# Side-chain changes in a minibinder against a DUF559 domain-containing protein

A lone tryptophan sits among the arginines and lysines of the binding site on the target, a DUF559 domain-containing protein from a Planctomycetia bacterium. None of the binders described here has been made or assayed; all structures and binding effects are predictions.

Target sequence: MKYSKLPRPPKSACQLARNLRNNMTESEWKLWGHIRRKQLGVRFKRQVPIGNYIVDFFALEIGLVVEVDGSQHFSEKGEQKDKIRSNFLQDYGIKIARYANLEIFENIDGVVKDLVQIVNNMRTNEKSSPKLGRI

Starting binder, 63 residues: MSPEDFADGPFYEQDAEDLGDEMLESGKFSKEEVREFLSRVEKAKDEEEALRIIREEAERLFQ

This is the structural model for those sequences.
């Protein structure tokens, strides 16, 4: 996947992404330590603008977004915004994996193992499926 | 990793940071050399110049 084929972010999203990279949370830093340097076989980038959204971690090569879900909203409005964001990313062929802060802090090994499986499945089936999640 | 991993347009600031970490971890570069590299990227007049600086440094690391 090429970044140039994704919706261009406004300058404000780019600036916010820079600020978030400089102020990552403890859970984001912990996960980053396990996925940086192609540890899972693909390059991840941090706090990446895609259109009007900023994603926590993105493997552009395979179209995988990984997010640490620490600001959970239990309202219908919060859930609808999450669905709109997910649909937007999925319409561009991006798969999304989400992990709670608690999972990162208490079960990082399980998170990493799950991510390795997702990455391997996506790499093995990359050219054979028009839909993410089937390969 | 390879030099191609670091020359990806709108990610050049993050690419420079990641490359700086690789340079230190390699043992081939001093902290001062890494600071100088990052300063050159920061002072680049545009994205094209920043990417050229990053690509040149990545090639030195991986040669």
């Amino acid at each position: 996947m090429k970044y140039s084929k994704l919706p261009r972010p406004p300058k404000s999203a780019c600036q916010l992404a820079r600020n978030l990279r400089n102020n990552m949370t403890e859970s984001e830093w912990k996960l980053w330590g396990h996925i940086r340097r192609k540890q899972l076989g693909v390059r991840f980038k941090r706090q990446v603008p895609i259109g009007n959204y900023i994603v926590d971690f993105f493997a552009l090569e395979i179209g995988l977004v990984v997010e640490v879900d620490g600001s959970q909203h239990f309202s219908e409005k919060g859930e609808q915004k999450d669905k709109i964001r997910s649909n937007f990313l999925q319409d561009y062929g991006i798969k999304i994996a989400r992990y709670a802060n608690l999972e990162i802090f208490e079960n990082i090994d399980g998170v990493v193992k799950d991510l390795v499986q997702i990455v391997n499945n996506m790499r093995t089936n990359e050219k054979s499926s028009p839909k993410l999640g089937r390969i | 990793m390879s030099p191609e991993d670091f020359a990806d347009g709108p990610f050049y600031e993050q690419d420079a940071e990641d490359l700086g970490d690789e340079m230190l971890e390699s043992g081939k570069f001093s902290k001062e050399e890494v600071r100088e590299f990052l300063s050159r990227v920061e002072k680049a007049k545009d994205e094209e110049e920043a990417l050229r600086i990053i690509r040149e440094e990545a090639e030195r690391l991986f040669q």

The binder meets the target through its N-terminal loop and first helix, with acidic side chains facing basic ones. Each mutant is built from the running best, initially the starting binder, and compared with it. Changes always refer to binder residues.

## 1. p.Asp8Ser and p.Gln14Asn

Binder loop residue Asp8 forms a salt bridge with target Lys45. Gln14, in the binder's first helix, rests against target Arg21 and Lys45 and hydrogen-bonds to the Arg46 backbone. The mutant far outperforms the start in silico, and both changes carry forward.

Ser8 has no lasting contact, while Asn14 keeps the glutamine's contacts and adds a hydrogen bond to target Arg21. Binder Phe11 trades target Tyr3 for Phe58, and binder Asp21 pairs with target Arg46. The shorter amide may seat the helix better, although neither change is isolated.

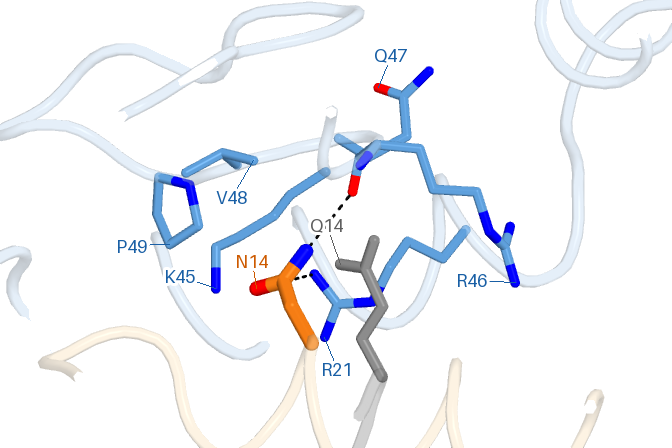
Close-up of p.Gln14Asn, with the old side chain gray, the new one orange and target residues, including Arg21, Lys45 and Arg46, blue. Only one of the repeated predictions is pictured each time, with dashes for its possible hydrogen bonds; the discussion ignores those that don't recur across predictions.

## 2. p.Phe11Asn and p.Glu13Tyr

Binder loop residue Phe11 lies against target Lys45, Val48, Phe58 and Leu60; the first helix's Glu13 pairs with target Arg18 and Arg21. In silico, this mutant underperforms and is set aside.

Asn11 touches only target Pro49, and Tyr13 leans on target Arg18 without a salt bridge. New polar contacts elsewhere apparently fail to repay the lost aromatic packing and charge pairing.

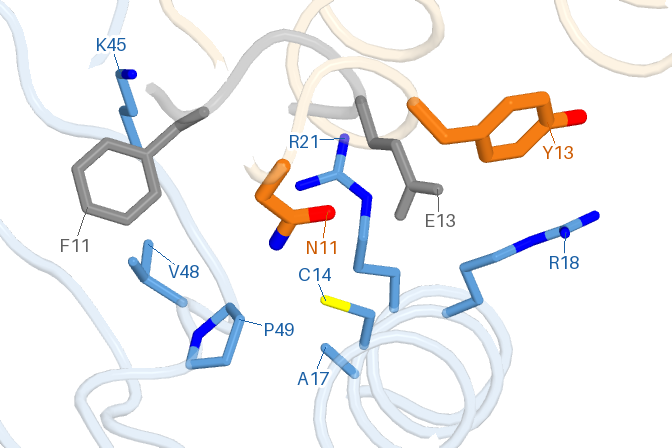
Changes p.Phe11Asn and p.Glu13Tyr, with target Arg18, Arg21, Val48 and Pro49.

## 3. p.Asn14Glu and p.Asp21Trp

Binder Asn14 hydrogen-bonds to target Arg21 and the Arg46 backbone, while Asp21, further along the same helix, pairs with target Arg46. The result underperforms badly in silico and is dropped.

No reliable binding pose emerges. Glutamate's side chain cannot donate a hydrogen bond and tryptophan cannot form a salt bridge, so either change could be responsible.

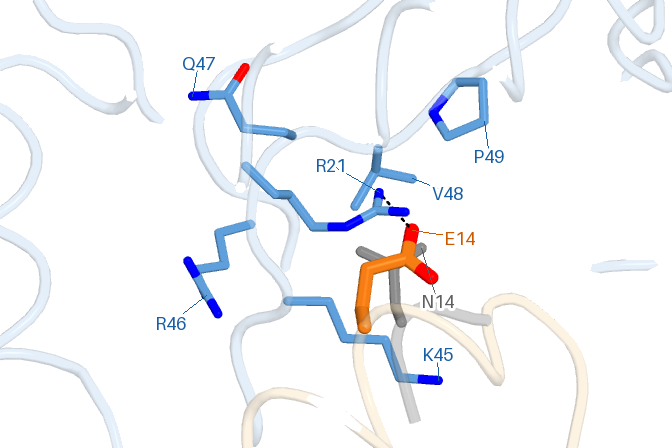
The p.Asn14Glu change beside target Arg21, Lys45 and Arg46.

## 4. p.Met1Asp and p.Asp15Leu

The binder's terminal Met1 rests on target Arg37, Lys38 and Arg43, and its helical Asp15 bridges target Arg43 and Lys45. This pair greatly underperforms in silico, leaving the running best unchanged.

The binder cannot be placed with confidence. Leucine may leave neighboring positive charges uncompensated, and aspartate may lack the nonpolar reach of methionine.

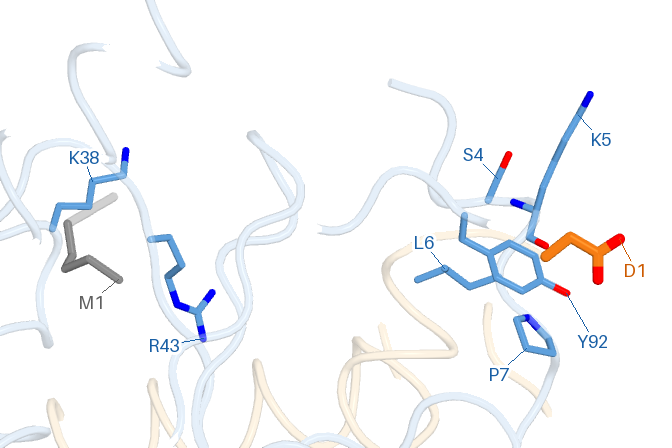
The p.Met1Asp change, laid onto the earlier design's pose, with target Lys38 and Arg43.

## 5. p.Ser8Asp and p.Glu47Val

Binder Ser8 has no stable partner, and Glu47, in the binder's third helix, only grazes target Arg8. By a wide margin, the mutant outperforms in silico and becomes the running best.

The restored Asp8 bridges target Arg43 and Lys45, and Val47 settles against target Arg8. Binder Pro10 gains target Ser4 and Leu6, though binder Glu13 gives up target Arg18 and Arg21. Added charge pairing and packing along the arginine's aliphatic stem are both plausible causes. The result also hints that the first mutant owes its gain to Asn14.

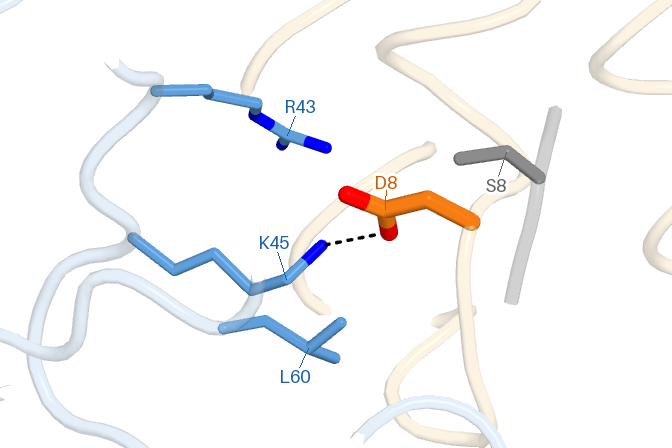
The p.Ser8Asp change with target Arg43, Lys45 and Leu60.

## 6. p.Phe11Val and p.Glu22Phe

Binder Phe11 now nestles among target Leu6, Pro9, Lys45, Val48, Pro49, Phe58 and Leu60; the first helix's Glu22 pairs with target Arg36 and Arg37. The combination underperforms heavily in silico and is not kept.

Val11 reaches only target Pro9 and Pro49, while Phe22 touches target Arg37 without the salt bridges. Valine is probably too small for this hydrophobic patch, and the lost charge may add to the cost.

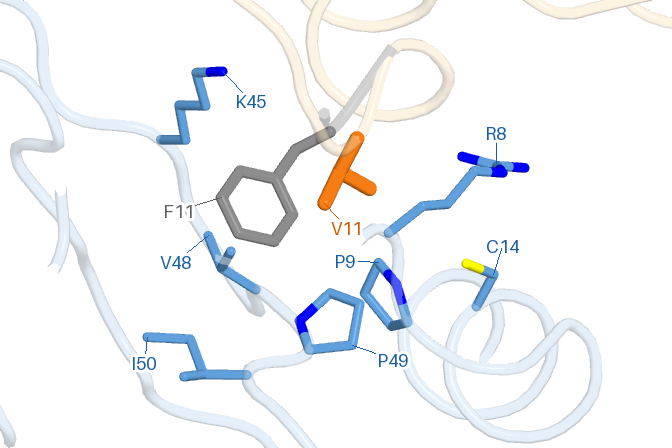
The p.Phe11Val change among target Pro9, Lys45, Val48 and Pro49.

## 7. p.Phe11Asn and p.Asn14Tyr

Binder Phe11 covers the hydrophobic patch, and binder Asn14 hydrogen-bonds to target Arg21 and Arg46. In silico, the mutant far underperforms the running best, which stands.

Its pose is uncertain. As before, a smaller residue at position 11 likely leaves the patch bare, while tyrosine may crowd the space that asparagine fits.

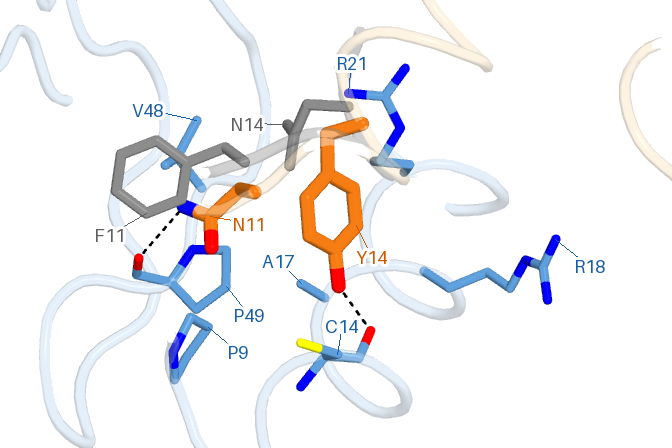
Changes p.Phe11Asn and p.Asn14Tyr near target Pro9, Arg21, Val48 and Pro49.

## 8. p.Tyr12Trp and p.Glu13Arg

Early in the binder's first helix, Tyr12 leans on target Arg8, while Glu13 pairs with that arginine and touches target Cys14. The mutant is discarded because it strongly underperforms in silico.

No dependable complex is predicted. Arg13 may be repelled by the target's arginines, though the bulkier Trp12 could also contribute.

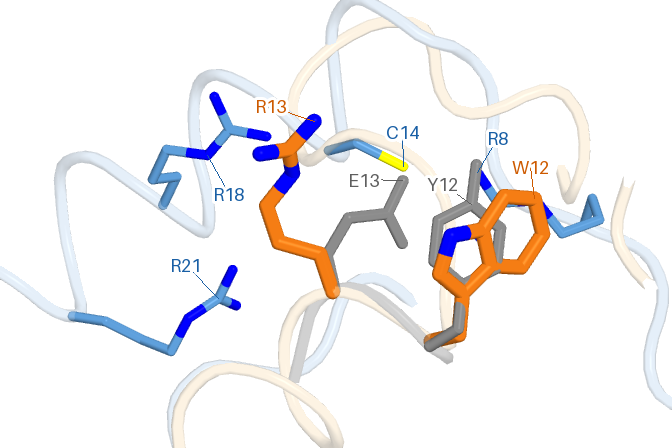
Changes p.Glu13Arg and p.Tyr12Trp, laid onto the earlier design's pose, with target Arg8, Cys14, Arg18 and Arg21.

## 9. p.Met1Tyr and p.Asp18Ile

Binder Met1 lies along target Arg37, Lys38 and Arg43, and the first helix's Asp18 pairs with target Arg43. Together the changes underperform markedly in silico, and neither is retained.

Tyr1 hydrogen-bonds to the backbone of target Arg37 but leaves Lys38. Ile18 contacts target Trp32 and Lys45. These contacts seem a poor exchange for those lost, including the salt bridge.

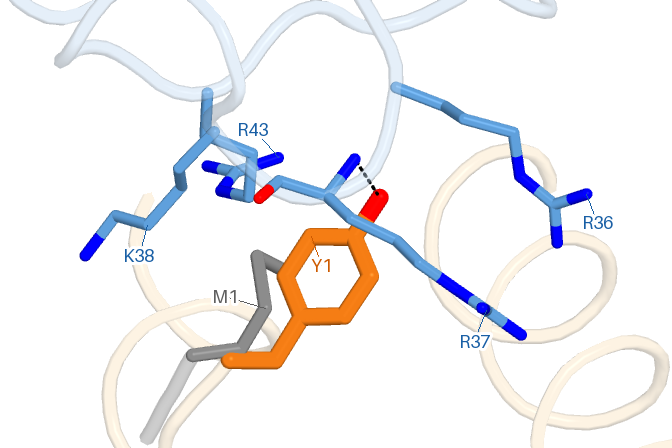
The p.Met1Tyr change beside target Arg36, Arg37, Lys38 and Arg43.

## 10. p.Glu17Gln and p.Glu22Ala

On the binder's first helix, Glu17 bridges target Arg18 and Arg21, and Glu22 bridges target Arg36 and Arg37. This mutant underperforms by a large margin in silico and is dropped.

It has no trustworthy pose. Neutralizing both acids probably weakens the helix's predicted attraction to the basic surface.

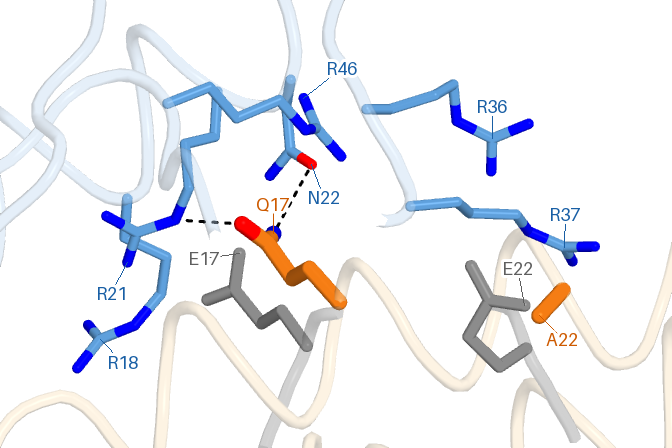
Changes p.Glu17Gln and p.Glu22Ala with target Arg18, Arg21, Arg36 and Arg37.

## 11. p.Glu13Trp and p.Asn14Gln

Binder Glu13 contacts target Arg8 and Cys14; its neighbor Asn14 hydrogen-bonds to target Arg21 and Arg46. The running best holds, as the mutant greatly underperforms in silico.

The binding mode is unresolved. Since the starting binder docks with Gln14, the longer amide is unlikely to be the whole explanation; replacing an acid with a bulky indole may matter too.

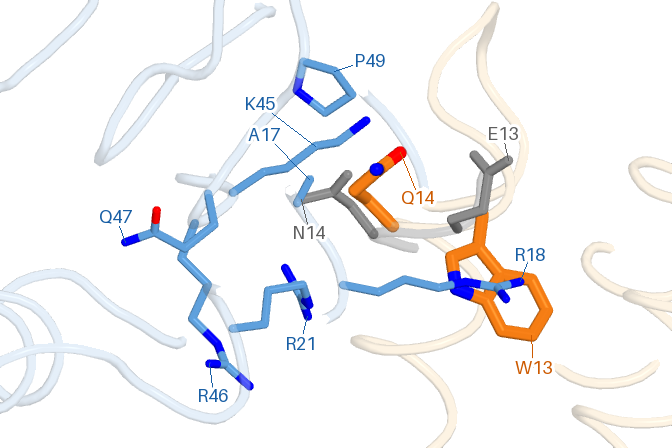
Changes p.Asn14Gln and p.Glu13Trp near target Arg18, Arg21, Lys45 and Arg46.

## 12. p.Asp5Glu and p.Glu13Thr

Binder loop residue Asp5 pairs with target Lys38 and hydrogen-bonds through its own backbone to target Arg43. Binder Glu13 pairs with target Arg8. In silico, the mutant underperforms severely and is not adopted.

No pose is convincing. Threonine removes a charge and glutamate extends one farther from the backbone, so either could upset the pairing.

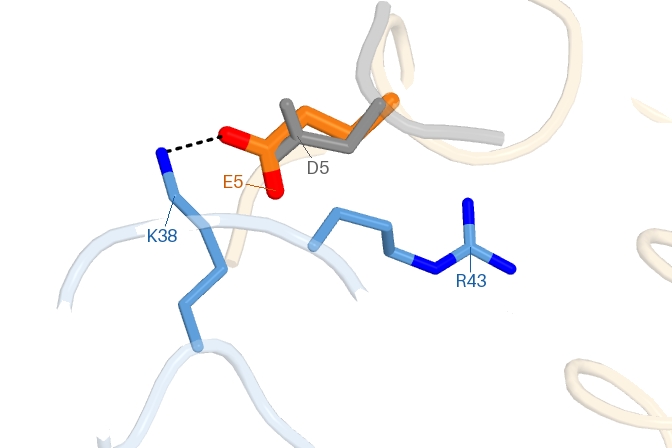
The p.Asp5Glu change with target Lys38 and Arg43.

## 13. p.Asn14Gln and p.Glu17Ser

Binder Asn14 and Glu17 both engage target Arg21, and also reach target Arg46 and Arg18, respectively. Replacing them gives a mutant that far underperforms in silico and is set aside.

Its placement is unreliable. Both changes disturb partners of target Arg21, which may unsettle the middle of the helix.

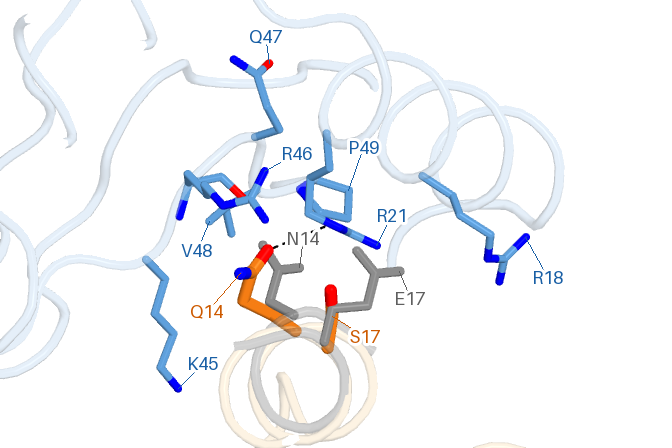
Changes p.Asn14Gln and p.Glu17Ser beside target Arg18, Arg21 and Arg46.

## 14. p.Met1Trp and p.Pro10Asn

Binder Met1 touches target Arg37, Lys38 and Arg43. Pro10, in the same binder loop, rests on target Ser4, Leu6 and Arg8. The mutant underperforms sharply in silico, so the running best stays.

Trp1 loses target Lys38. Asn10 keeps a backbone hydrogen bond to target Arg8 and adds one to the Leu6 backbone, but the proline's packing disappears. A more flexible loop might explain why binder Asp8 also loses target Arg43.

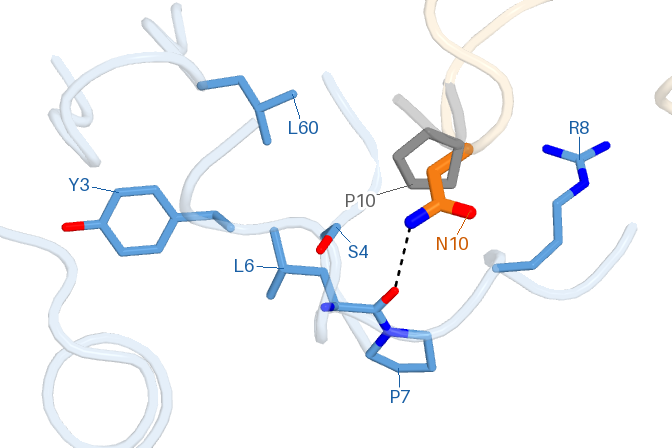
The p.Pro10Asn change with target Ser4, Leu6 and Arg8.

## 15. p.Phe6Trp and p.Asp18Glu

Binder loop residue Phe6 only brushes target Arg43, with which binder Asp18 forms a salt bridge. In silico, the pair underperforms by a wide margin and is discarded.

Trp6 now rests on target Arg43, and Glu18 keeps the bridge while reaching target Trp32. These local contacts do not explain the result. Binder Asp5, Glu17 and Glu22 all lose packing, so the added bulk may displace the binder.

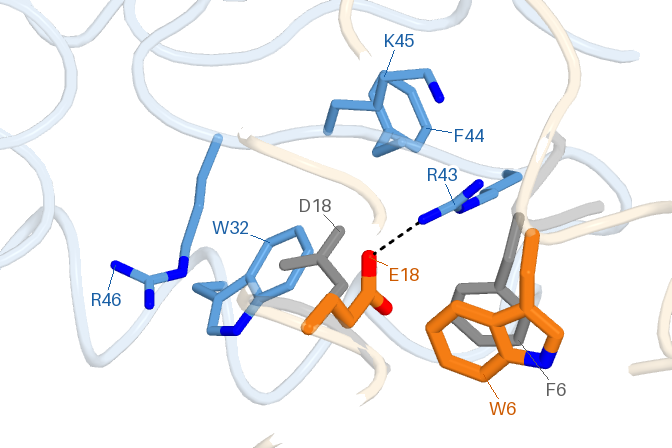
Changes p.Asp18Glu and p.Phe6Trp near target Trp32, Arg43 and Lys45.

## 16. p.Phe6Asp and p.Glu13Asp

Binder Phe6 sits at the fringe of target Arg43, while binder Glu13 reaches target Arg8 and Cys14. This mutant strongly underperforms in silico and is not carried forward.

No credible pose is found despite the extra negative charge. Asp13 may be too short, or the ring of Phe6 may help shape the binder's loop.

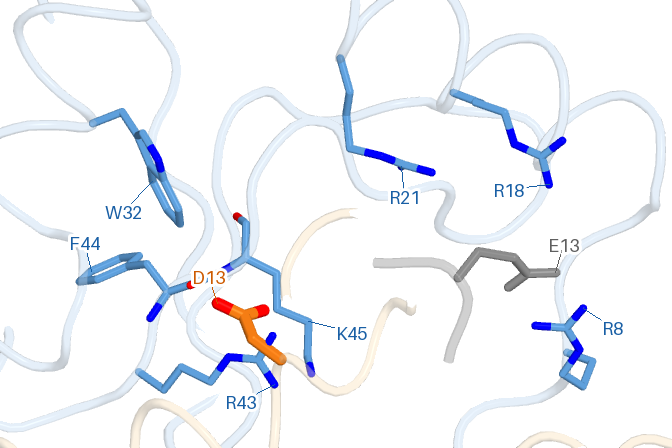
The p.Glu13Asp change, laid onto the earlier design's pose, with target Arg8, Arg18 and Arg21.

## 17. p.Asp5Glu and p.Pro10Leu

Binder Asp5 engages target Lys38 and Arg43, and binder Pro10 lies against target Ser4, Leu6 and Arg8. The result underperforms heavily in silico and is dropped.

Glu5 preserves the polar contacts but not the packing on target Lys38. Leu10 loses target Ser4 and the backbone hydrogen bond to target Arg8. Binder Met1 and Asp8 both leave target Arg43, suggesting a shifted loop.

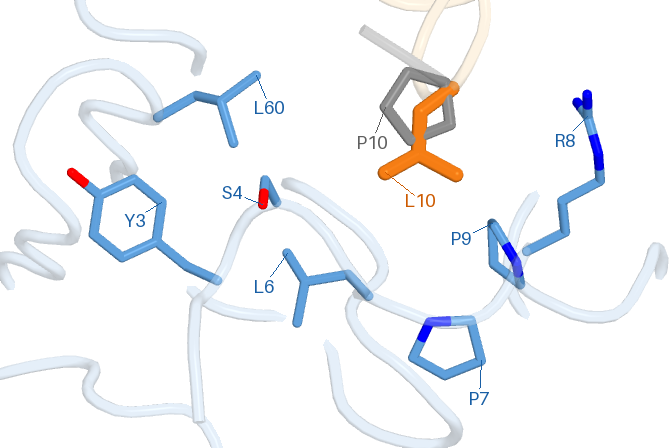
The p.Pro10Leu change beside target Ser4, Leu6 and Arg8.

## The final design and what the target wants

The best design overall is mutant 5, which far outperforms the start in silico and has a confidently predicted interface. With Asp8 restored, its net changes are p.Gln14Asn and p.Glu47Val.

Final binder: MSPEDFADGPFYENDAEDLGDEMLESGKFSKEEVREFLSRVEKAKDVEEALRIIREEAERLFQ

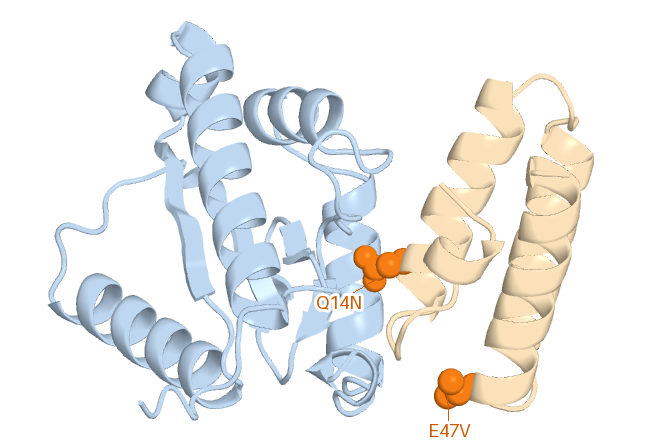
The whole final complex, with the target pale blue, the binder pale orange and the side chains that differ from the start as orange spheres.

The predictions favor an acidic binder face matched to the target's basic side chains. In the binder's loop, Asp5 meets target Lys38, and Asp8 meets target Arg43 and Lys45. Along its first helix, Glu13, Asp15, Glu17, Asp18, Asp21, Glu22 and Glu25 extend the pairing from target Arg8 across to Arg36 and Arg37.

Within that face, they favor a large aromatic residue at binder position 11, covering the patch around target Val48, Phe58 and Leu60, and a short amide at position 14, linking target Arg21 and the Arg46 backbone. A flexible methionine at binder position 1, a rigid proline at 10, tyrosine at 12 and a small nonpolar valine at 47 complete the packing.

The predictions disfavor neutralizing or reversing the helix's interface acids, shrinking binder Phe11, replacing Pro10 and adding bulky aromatics at the interface. Even exchanges between aspartate and glutamate occur only in mutants that underperform, so reach may matter alongside charge. Because every mutant carries two changes, each of these positional preferences remains an inference.